Scientist: What is the target, and where does the binder sit?

Colleague: It is a Flavobacteriaceae protein containing a 5'-nucleotidase C-terminal domain. A nanobody meets it across several helices and neighbouring loops. All structures and binding effects here are computed, not measured, so they may be mistaken.

Scientist: These are the sequences, numbered sequentially along each chain.

Target: MTKIKRNLSLNIKQFVLSVTLSVFLFSCSEKPWHLQQVEGEFVAIDSTLTAIDSLEGFVEPYRNRINTVLDSSLAMAPRSLLLDDDPLNTSLGNYMADMFYRRAQPIFKSRTGKNIDMVLLNHGGIRSIVSEGRVSRRTAYQLMPFENQMVVAELDGTAMRELLTYLSEDVRAHPIANAQIVFDKNKKPLSFIVNGTPLEDNRTYYVGTSDYLLSGGDRMDFFKKALSVTELDYLLRNAIIDDFMAHDSIVSAVDDRIIKK

Starting nanobody: QVQLQESGGGLEQPGGSLRLSCATSGVNVKFTEVGWYRQAPGKQRELVATFLGSDITVYADFVEGRFTISRDNAKNTVYLQMNGLRPEDTAVYYCHAATVRQGSDRARHYWGQGTQVTVSS

Modelled complex:
Amino acid sequence: MTKIKRNLSLNIKQFVLSVTLSVFLFSCSEKPWHLQQVEGEFVAIDSTLTAIDSLEGFVEPYRNRINTVLDSSLAMAPRSLLLDDDPLNTSLGNYMADMFYRRAQPIFKSRTGKNIDMVLLNHGGIRSIVSEGRVSRRTAYQLMPFENQMVVAELDGTAMRELLTYLSEDVRAHPIANAQIVFDKNKKPLSFIVNGTPLEDNRTYYVGTSDYLLSGGDRMDFFKKALSVTELDYLLRNAIIDDFMAHDSIVSAVDDRIIKK
Amino acid sequence: QVQLQESGGGLEQPGGSLRLSCATSGVNVKFTEVGWYRQAPGKQRELVATFLGSDITVYADFVEGRFTISRDNAKNTVYLQMNGLRPEDTAVYYCHAATVRQGSDRARHYWGQGTQVTVSS
Repeated sequence: MTKIKRNLSLNIKQFVLSVTLSVFLFSCSEKPWHLQQVEGEFVAIDSTLTAIDSLEGFVEPYRNRINTVLDSSLAMAPRSLLLDDDPLNTSLGNYMADMFYRRAQPIFKSRTGKNIDMVLLNHGGIRSIVSEGRVSRRTAYQLMPFENQMVVAELDGTAMRELLTYLSEDVRAHPIANAQIVFDKNKKPLSFIVNGTPLEDNRTYYVGTSDYLLSGGDRMDFFKKALSVTELDYLLRNAIIDDFMAHDSIVSAVDDRIIKK
Repeated sequence: QVQLQESGGGLEQPGGSLRLSCATSGVNVKFTEVGWYRQAPGKQRELVATFLGSDITVYADFVEGRFTISRDNAKNTVYLQMNGLRPEDTAVYYCHAATVRQGSDRARHYWGQGTQVTVSS
């Protein structure tokens, strides 16, 4: 009853329209230039809504204070990181998976004494690109508007083979780290190297991923077969922000982690 | 399922103090945007204080340093310490949380039932 009587949606709609226009005007007044026109503008705008943006029913002065914090430069991207610069692996996907490894591995090692063997994320979990220039907390919110946590799943060789089959059959370039896959011309697997050694069917592997994928998101059902799960109590978005703060430059590229002969 | 339950409201004198609590379930207050709004009779609901992610707090200008938002991650509870109360702080105070999870199209907003704060003149 109280929620119905105090429905904020009407006020939010009015304030969201006003605040959104103001933000765009302030952002655009700095430089009269295009930006790299990326295919995801519609999705990026809609998918980058933060809780603050969705609650922009307040148009009061604290919006400026929030924008100052969100827009403060944390690092520089000397080149744009993209989601479509290669069909098998992308500069942004590679950054996200490598960042995951850098941030998660020390925590996992400290808690379990074990190492993460590889990382797998989903392409659709990345909601924007990183434009050349400064990166900020807003950049991280645009990349990962979700409150998904980092987890590590222990998979046996059968589940690892299912993971490989999934990647061979799906057309999207899902981010991976600390692994290399070579496909033939028909996209059949020729090799799968995990943490520096060929996959062994008779051992288990620790695969870093998101809680969304762990539950079978994006049809990655092999994660539901995990023998054990370690929750890292660490959001992917916070890990991005921490990684920005830890580096002067944010650098990544397409490489040979997934190739087709 | 997300649930938010406020407590700690009541009647107080000007200059007095109250501590509001919001017990939560279905969210993790360590990471979630969660905070306090208020609504006085005949006025629009307005932000008082909120956590934005894990490392930012936001206060409305009218707070003027009198209120402090805090959280106890082990109890999954968010607090609003209200000092220097004034008659114009009289309102229903609501706990609010917002989440965006992959697999969902939009941010989800959750509200508690509210707790009345009354500051006599």

Each variant is compared with the reference, the best design so far. What does A98V in CDR3 do?

Colleague: Predicted binding is stronger, so this becomes the reference. Ala98 grazes the target's Ala51 and Glu147, and valine only Glu147. The pose shifts, however, and the binder's Asp105 gains a salt bridge to the target's Arg127, so the benefit may be indirect.

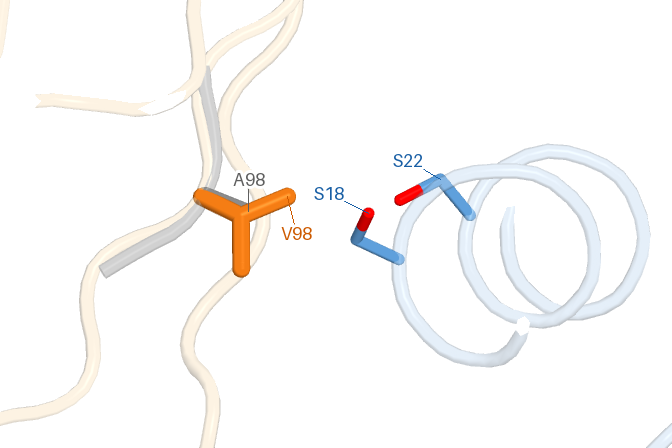
A98V near target Ser18 and Ser22, with the old binder laid onto the new pose, the old side chain gray, the new one orange and target residues blue. Only one of the repeated predictions is pictured each time, with dashes for its possible hydrogen bonds; the discussion ignores those that don't recur across predictions.

Scientist: And V98I, G103F and Y110F, all in CDR3?

Colleague: Computed binding goes down sharply. Phe103 rests against the target's Tyr212, which glycine only brushed. Ile98 still grazes the target's Glu147, Phe110 loses a faint contact with its Gln37, and the pose moves. These contacts don't explain the drop.

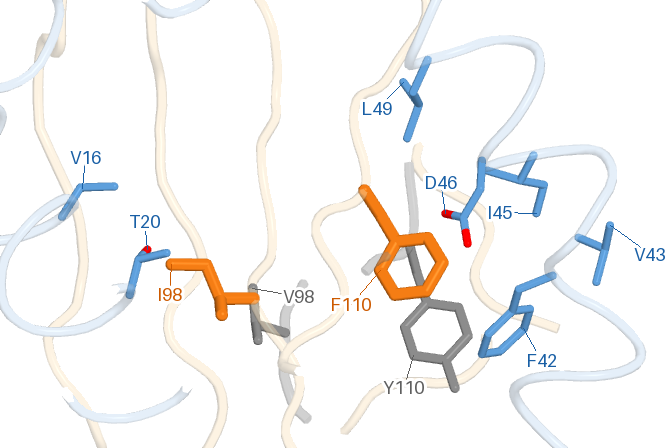
V98I and Y110F, with target Phe42, Val43, Ile45 and Asp46.

Scientist: What about Y59W in CDR2, with H109Y and Y110N in CDR3?

Colleague: That variant is far less likely to bind, by the model. Tyr59 lightly touched the target's Tyr62 and Arg65, and the other two its Gln37. No reliable pose emerges, and no single mutation can be blamed.

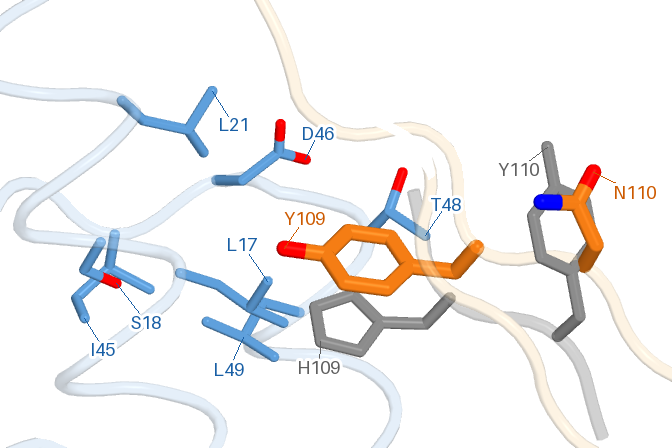
H109Y and Y110N, with target Leu17, Leu21, Ile45 and Asp46.

Scientist: How does L52E in CDR2 fare?

Colleague: Predicted binding is much weaker. Leu52 lay against the target's Ile66, whereas the variant has no dependable pose. A charge is probably costly beside that hydrophobic side chain.

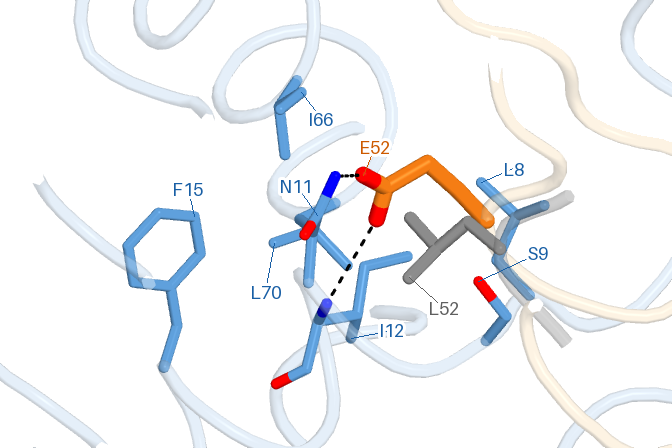
L52E, with target Phe15, Ile66 and Leu70.

Scientist: And L52K, together with Q102N and H109V in CDR3?

Colleague: Computed binding falls steeply, leaving no trustworthy pose. Leu52 again becomes charged, and His109 had only a marginal contact. Gln102 lay against the target's Phe146 and Tyr212 and hydrogen-bonded to its Asn148, which a shorter asparagine might not reach. The effects cannot be separated.

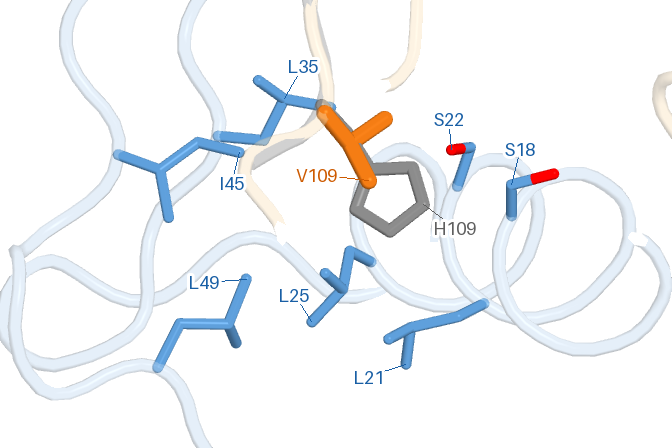
H109V laid onto the earlier design's pose, with target Leu21, Leu25 and Ile45.

Scientist: What happens with D105R in CDR3?

Colleague: It is predicted to bind much more weakly, with no settled placement. Asp105 paired with the target's Arg127, so reversing the charge plausibly turns attraction into repulsion.

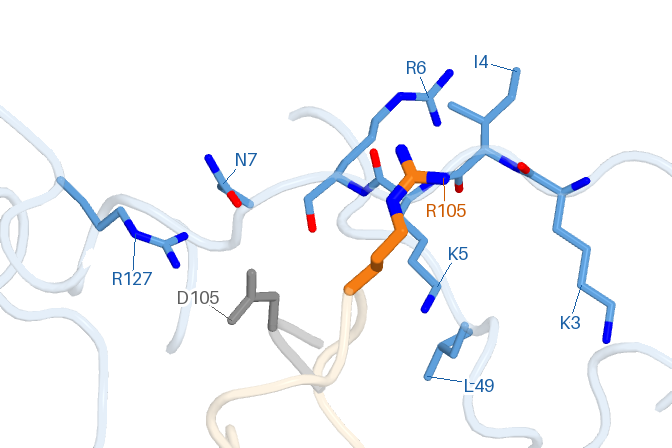
D105R laid onto the earlier design's pose, with target Arg6, Leu49 and Arg127.

Scientist: Turning to CDR1, what about K30Y?

Colleague: Predicted binding is weaker. Lys30 formed a salt bridge with the target's Asp233, while tyrosine leans on its Gln149 and Leu235. In the shifted pose, the binder's Phe31 loses those same partners and Asp61 leaves the target's Tyr62. New contacts from the binder's Thr32 and Glu33 apparently don't compensate.

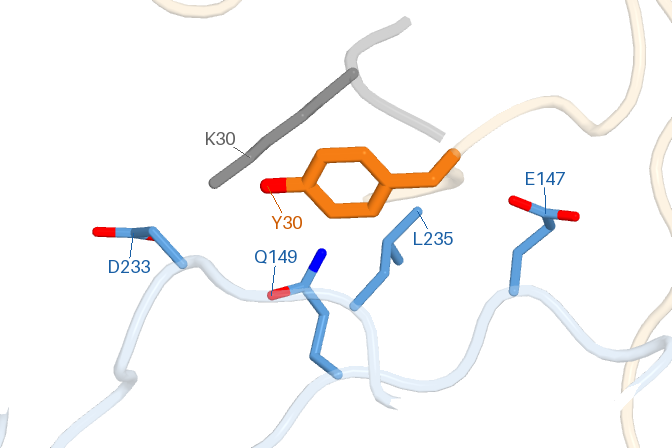
K30Y, with the old binder laid onto the new pose, near target Gln149, Asp233 and Leu235.

Scientist: And K30I?

Colleague: Computed binding goes down, and the pose is different. Isoleucine touches the target's Asp233 and Leu235 but cannot form a salt bridge. Both replacements suggest that the positive charge matters.

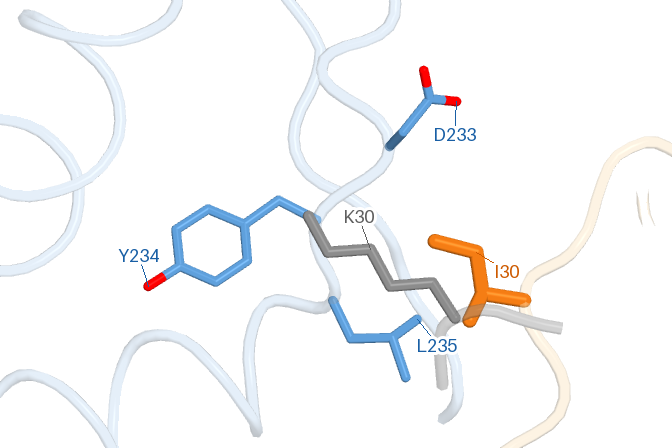
K30I, with the old binder laid onto the new pose, near target Asp233, Tyr234 and Leu235.

Scientist: What does R101F in CDR3 give?

Colleague: A variant much less likely to bind, by the model, and without a credible pose. Arg101 only skimmed the target's Phe146 and Glu147, so its contacts don't account for this.

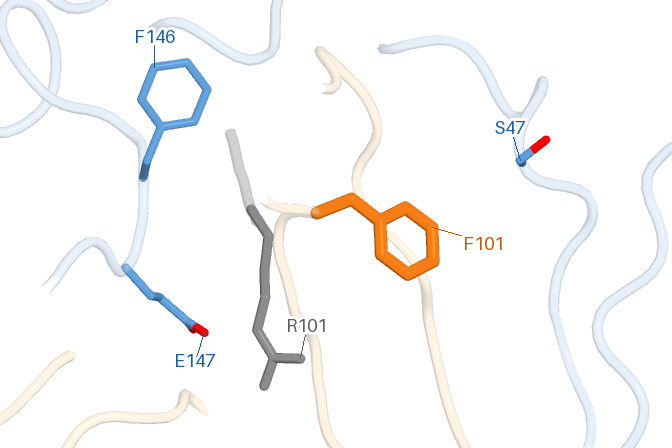
R101F laid onto the earlier design's pose, with target Ser47, Phe146 and Glu147.

Scientist: What about E33L, V58L and V100L, one in each CDR?

Colleague: This is predicted to bind more tightly and becomes the reference. Glu33 made only glancing contacts, whereas Leu33 nestles against the target's Ala51, Ile52 and Leu55. Leu58 keeps valine's contact with the target's Ile66 and adds Val59 and Tyr62. Leu100 retains the backbone hydrogen bond to the target's Glu147 and adds packing against Thr50, Pro145 and Phe146.

As the pose shifts, the binder's Val98, His109 and Trp111 also engage the target's Ala51, Ser54 and Phe58, respectively. Better coverage of a hydrophobic surface is the likely reason, though the credit belongs to the set.

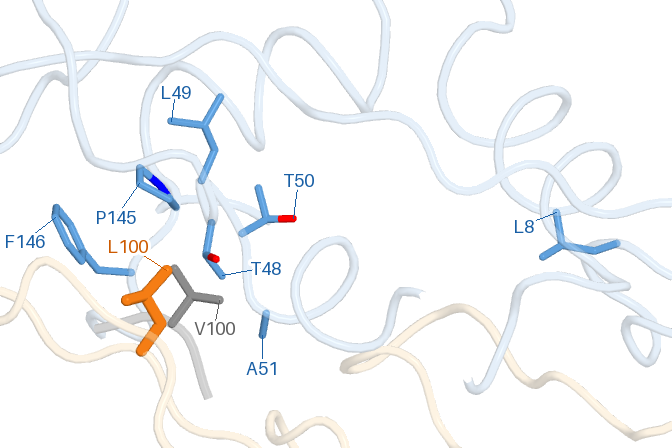
V100L, with target Thr50, Ala51, Pro145 and Phe146.

Scientist: And V98I, L100S and R101E in CDR3?

Colleague: Predicted binding weakens. Ile98 adds the target's Ile52 to Ala51, and Glu101 grazes its Phe146 as arginine did. Ser100 keeps the backbone bond but loses leucine's packing. The pose moves, and despite some new contacts, the binder's Leu33 leaves the target's Ala51 and Leu55, and Leu58 leaves its Val59. Lost hydrophobic contact may be responsible.

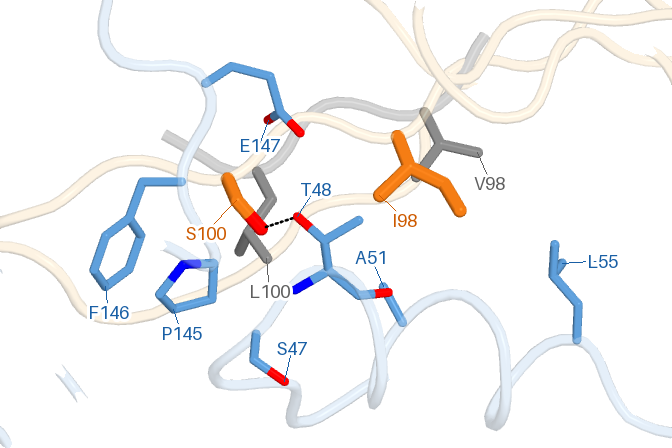
L100S and V98I, with target Ala51, Leu55, Pro145 and Phe146.

Scientist: How about D105Y?

Colleague: Computed binding drops a long way. Asp105 only lightly touches the target's Arg127 in this reference, and tyrosine brushes its Val43 instead. The shifted binder also loses Leu58's contact with the target's Val59 and His109's with its Ser54. Aspartate may help hold the loop in place.

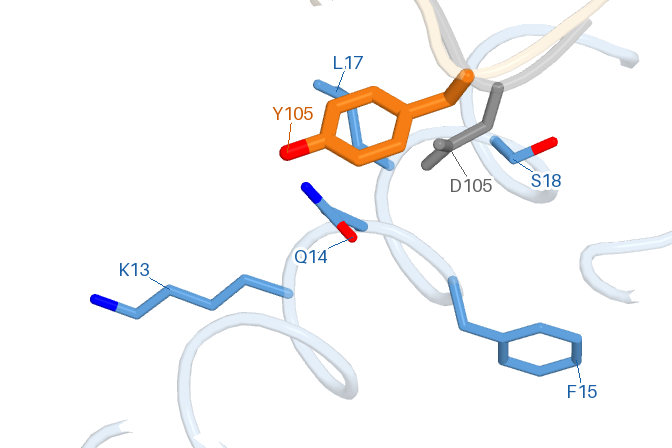
D105Y, with the old binder laid onto the new pose, near target Lys13, Gln14 and Phe15.

Scientist: And its neighbour, R106T?

Colleague: Predicted binding is stronger, making this the reference. Neither side chain touches the target consistently, but the pose adjusts. The binder's Tyr59 gains a backbone hydrogen bond to the target's Arg65, and Asp105 settles against its Phe146. The effect seems indirect.

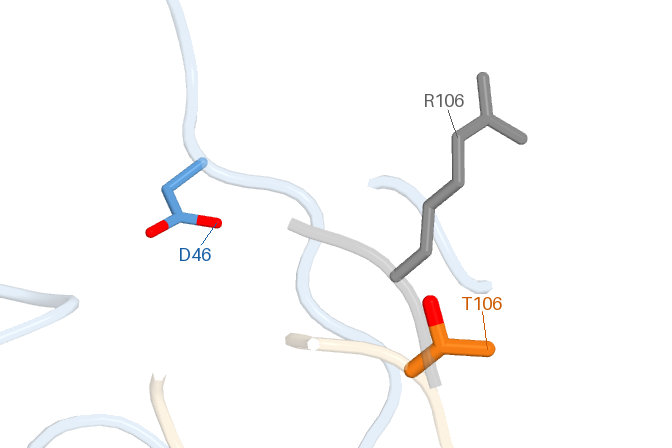
R106T, with target Asp46.

Scientist: What about L58I in CDR2, with Q102E and R108Q in CDR3?

Colleague: That is predicted to bind more weakly. Ile58 keeps the target's Tyr62 and Ile66 but loses Val59. Glu102 preserves glutamine's contacts and adds a hydrogen bond to the target's Asn122, yet sits near its Asp218, where like charges may repel. Position 108 makes no lasting contact either way, and no mutation is isolated.

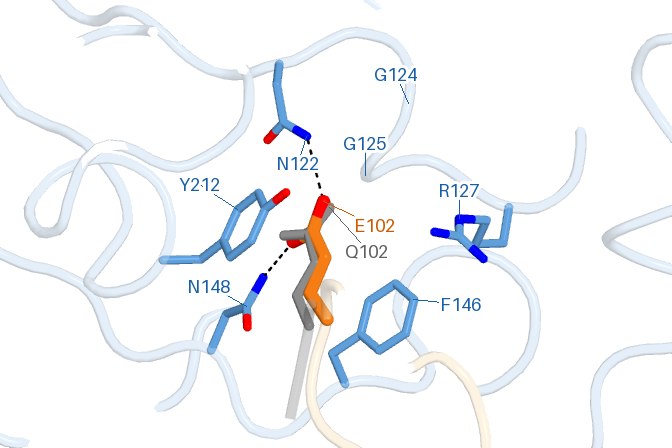
Q102E, with target Asn122, Phe146, Asn148 and Tyr212.

Scientist: Which design is best overall?

Colleague: The one carrying E33L, V58L, A98V, V100L and R106T. Its modelled interface is confident, and its predicted binding is far stronger than at the start.

Its sequence is: QVQLQESGGGLEQPGGSLRLSCATSGVNVKFTLVGWYRQAPGKQRELVATFLGSDITLYADFVEGRFTISRDNAKNTVYLQMNGLRPEDTAVYYCHAVTLRQGSDTARHYWGQGTQVTVSS

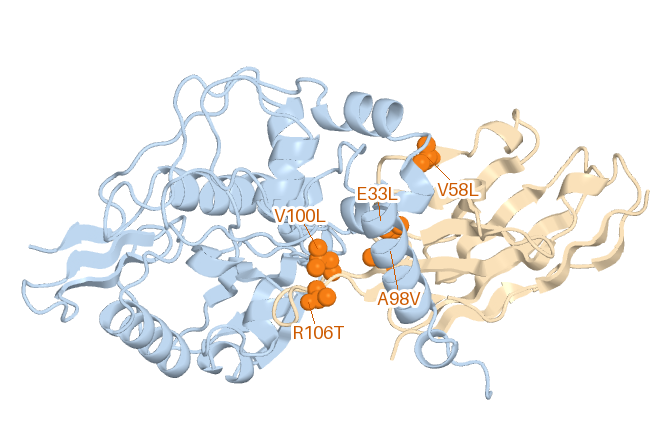
The final complex, with the target pale blue, the binder pale orange and side chains that differ from the start as orange spheres.

Scientist: So what does this target want from a binder?

Colleague: The predictions favor a hydrophobic centre: binder leucines at 33, 52 and 58 on the target's Ala51 to Ile66 stretch, Val98 beside Ala51, and Leu100 against Pro145 and Phe146, its backbone bonded to Glu147. Around that, they favor binder Lys30 and Asp105 opposite target Asp233 and Arg127, neutral Gln102 by the target's Asn148, and threonine over arginine at 106. The binder's Asp55 and Asp61 also pair with target Arg137 and Arg65, though neither is varied.

They disfavor charge at binder position 52, losing the charges at 30 or 105, and phenylalanine at 101. Serine at 100, isoleucine at 58 or 98 and glutamate at 102 also look unfavorable, but that evidence comes only from combined mutations.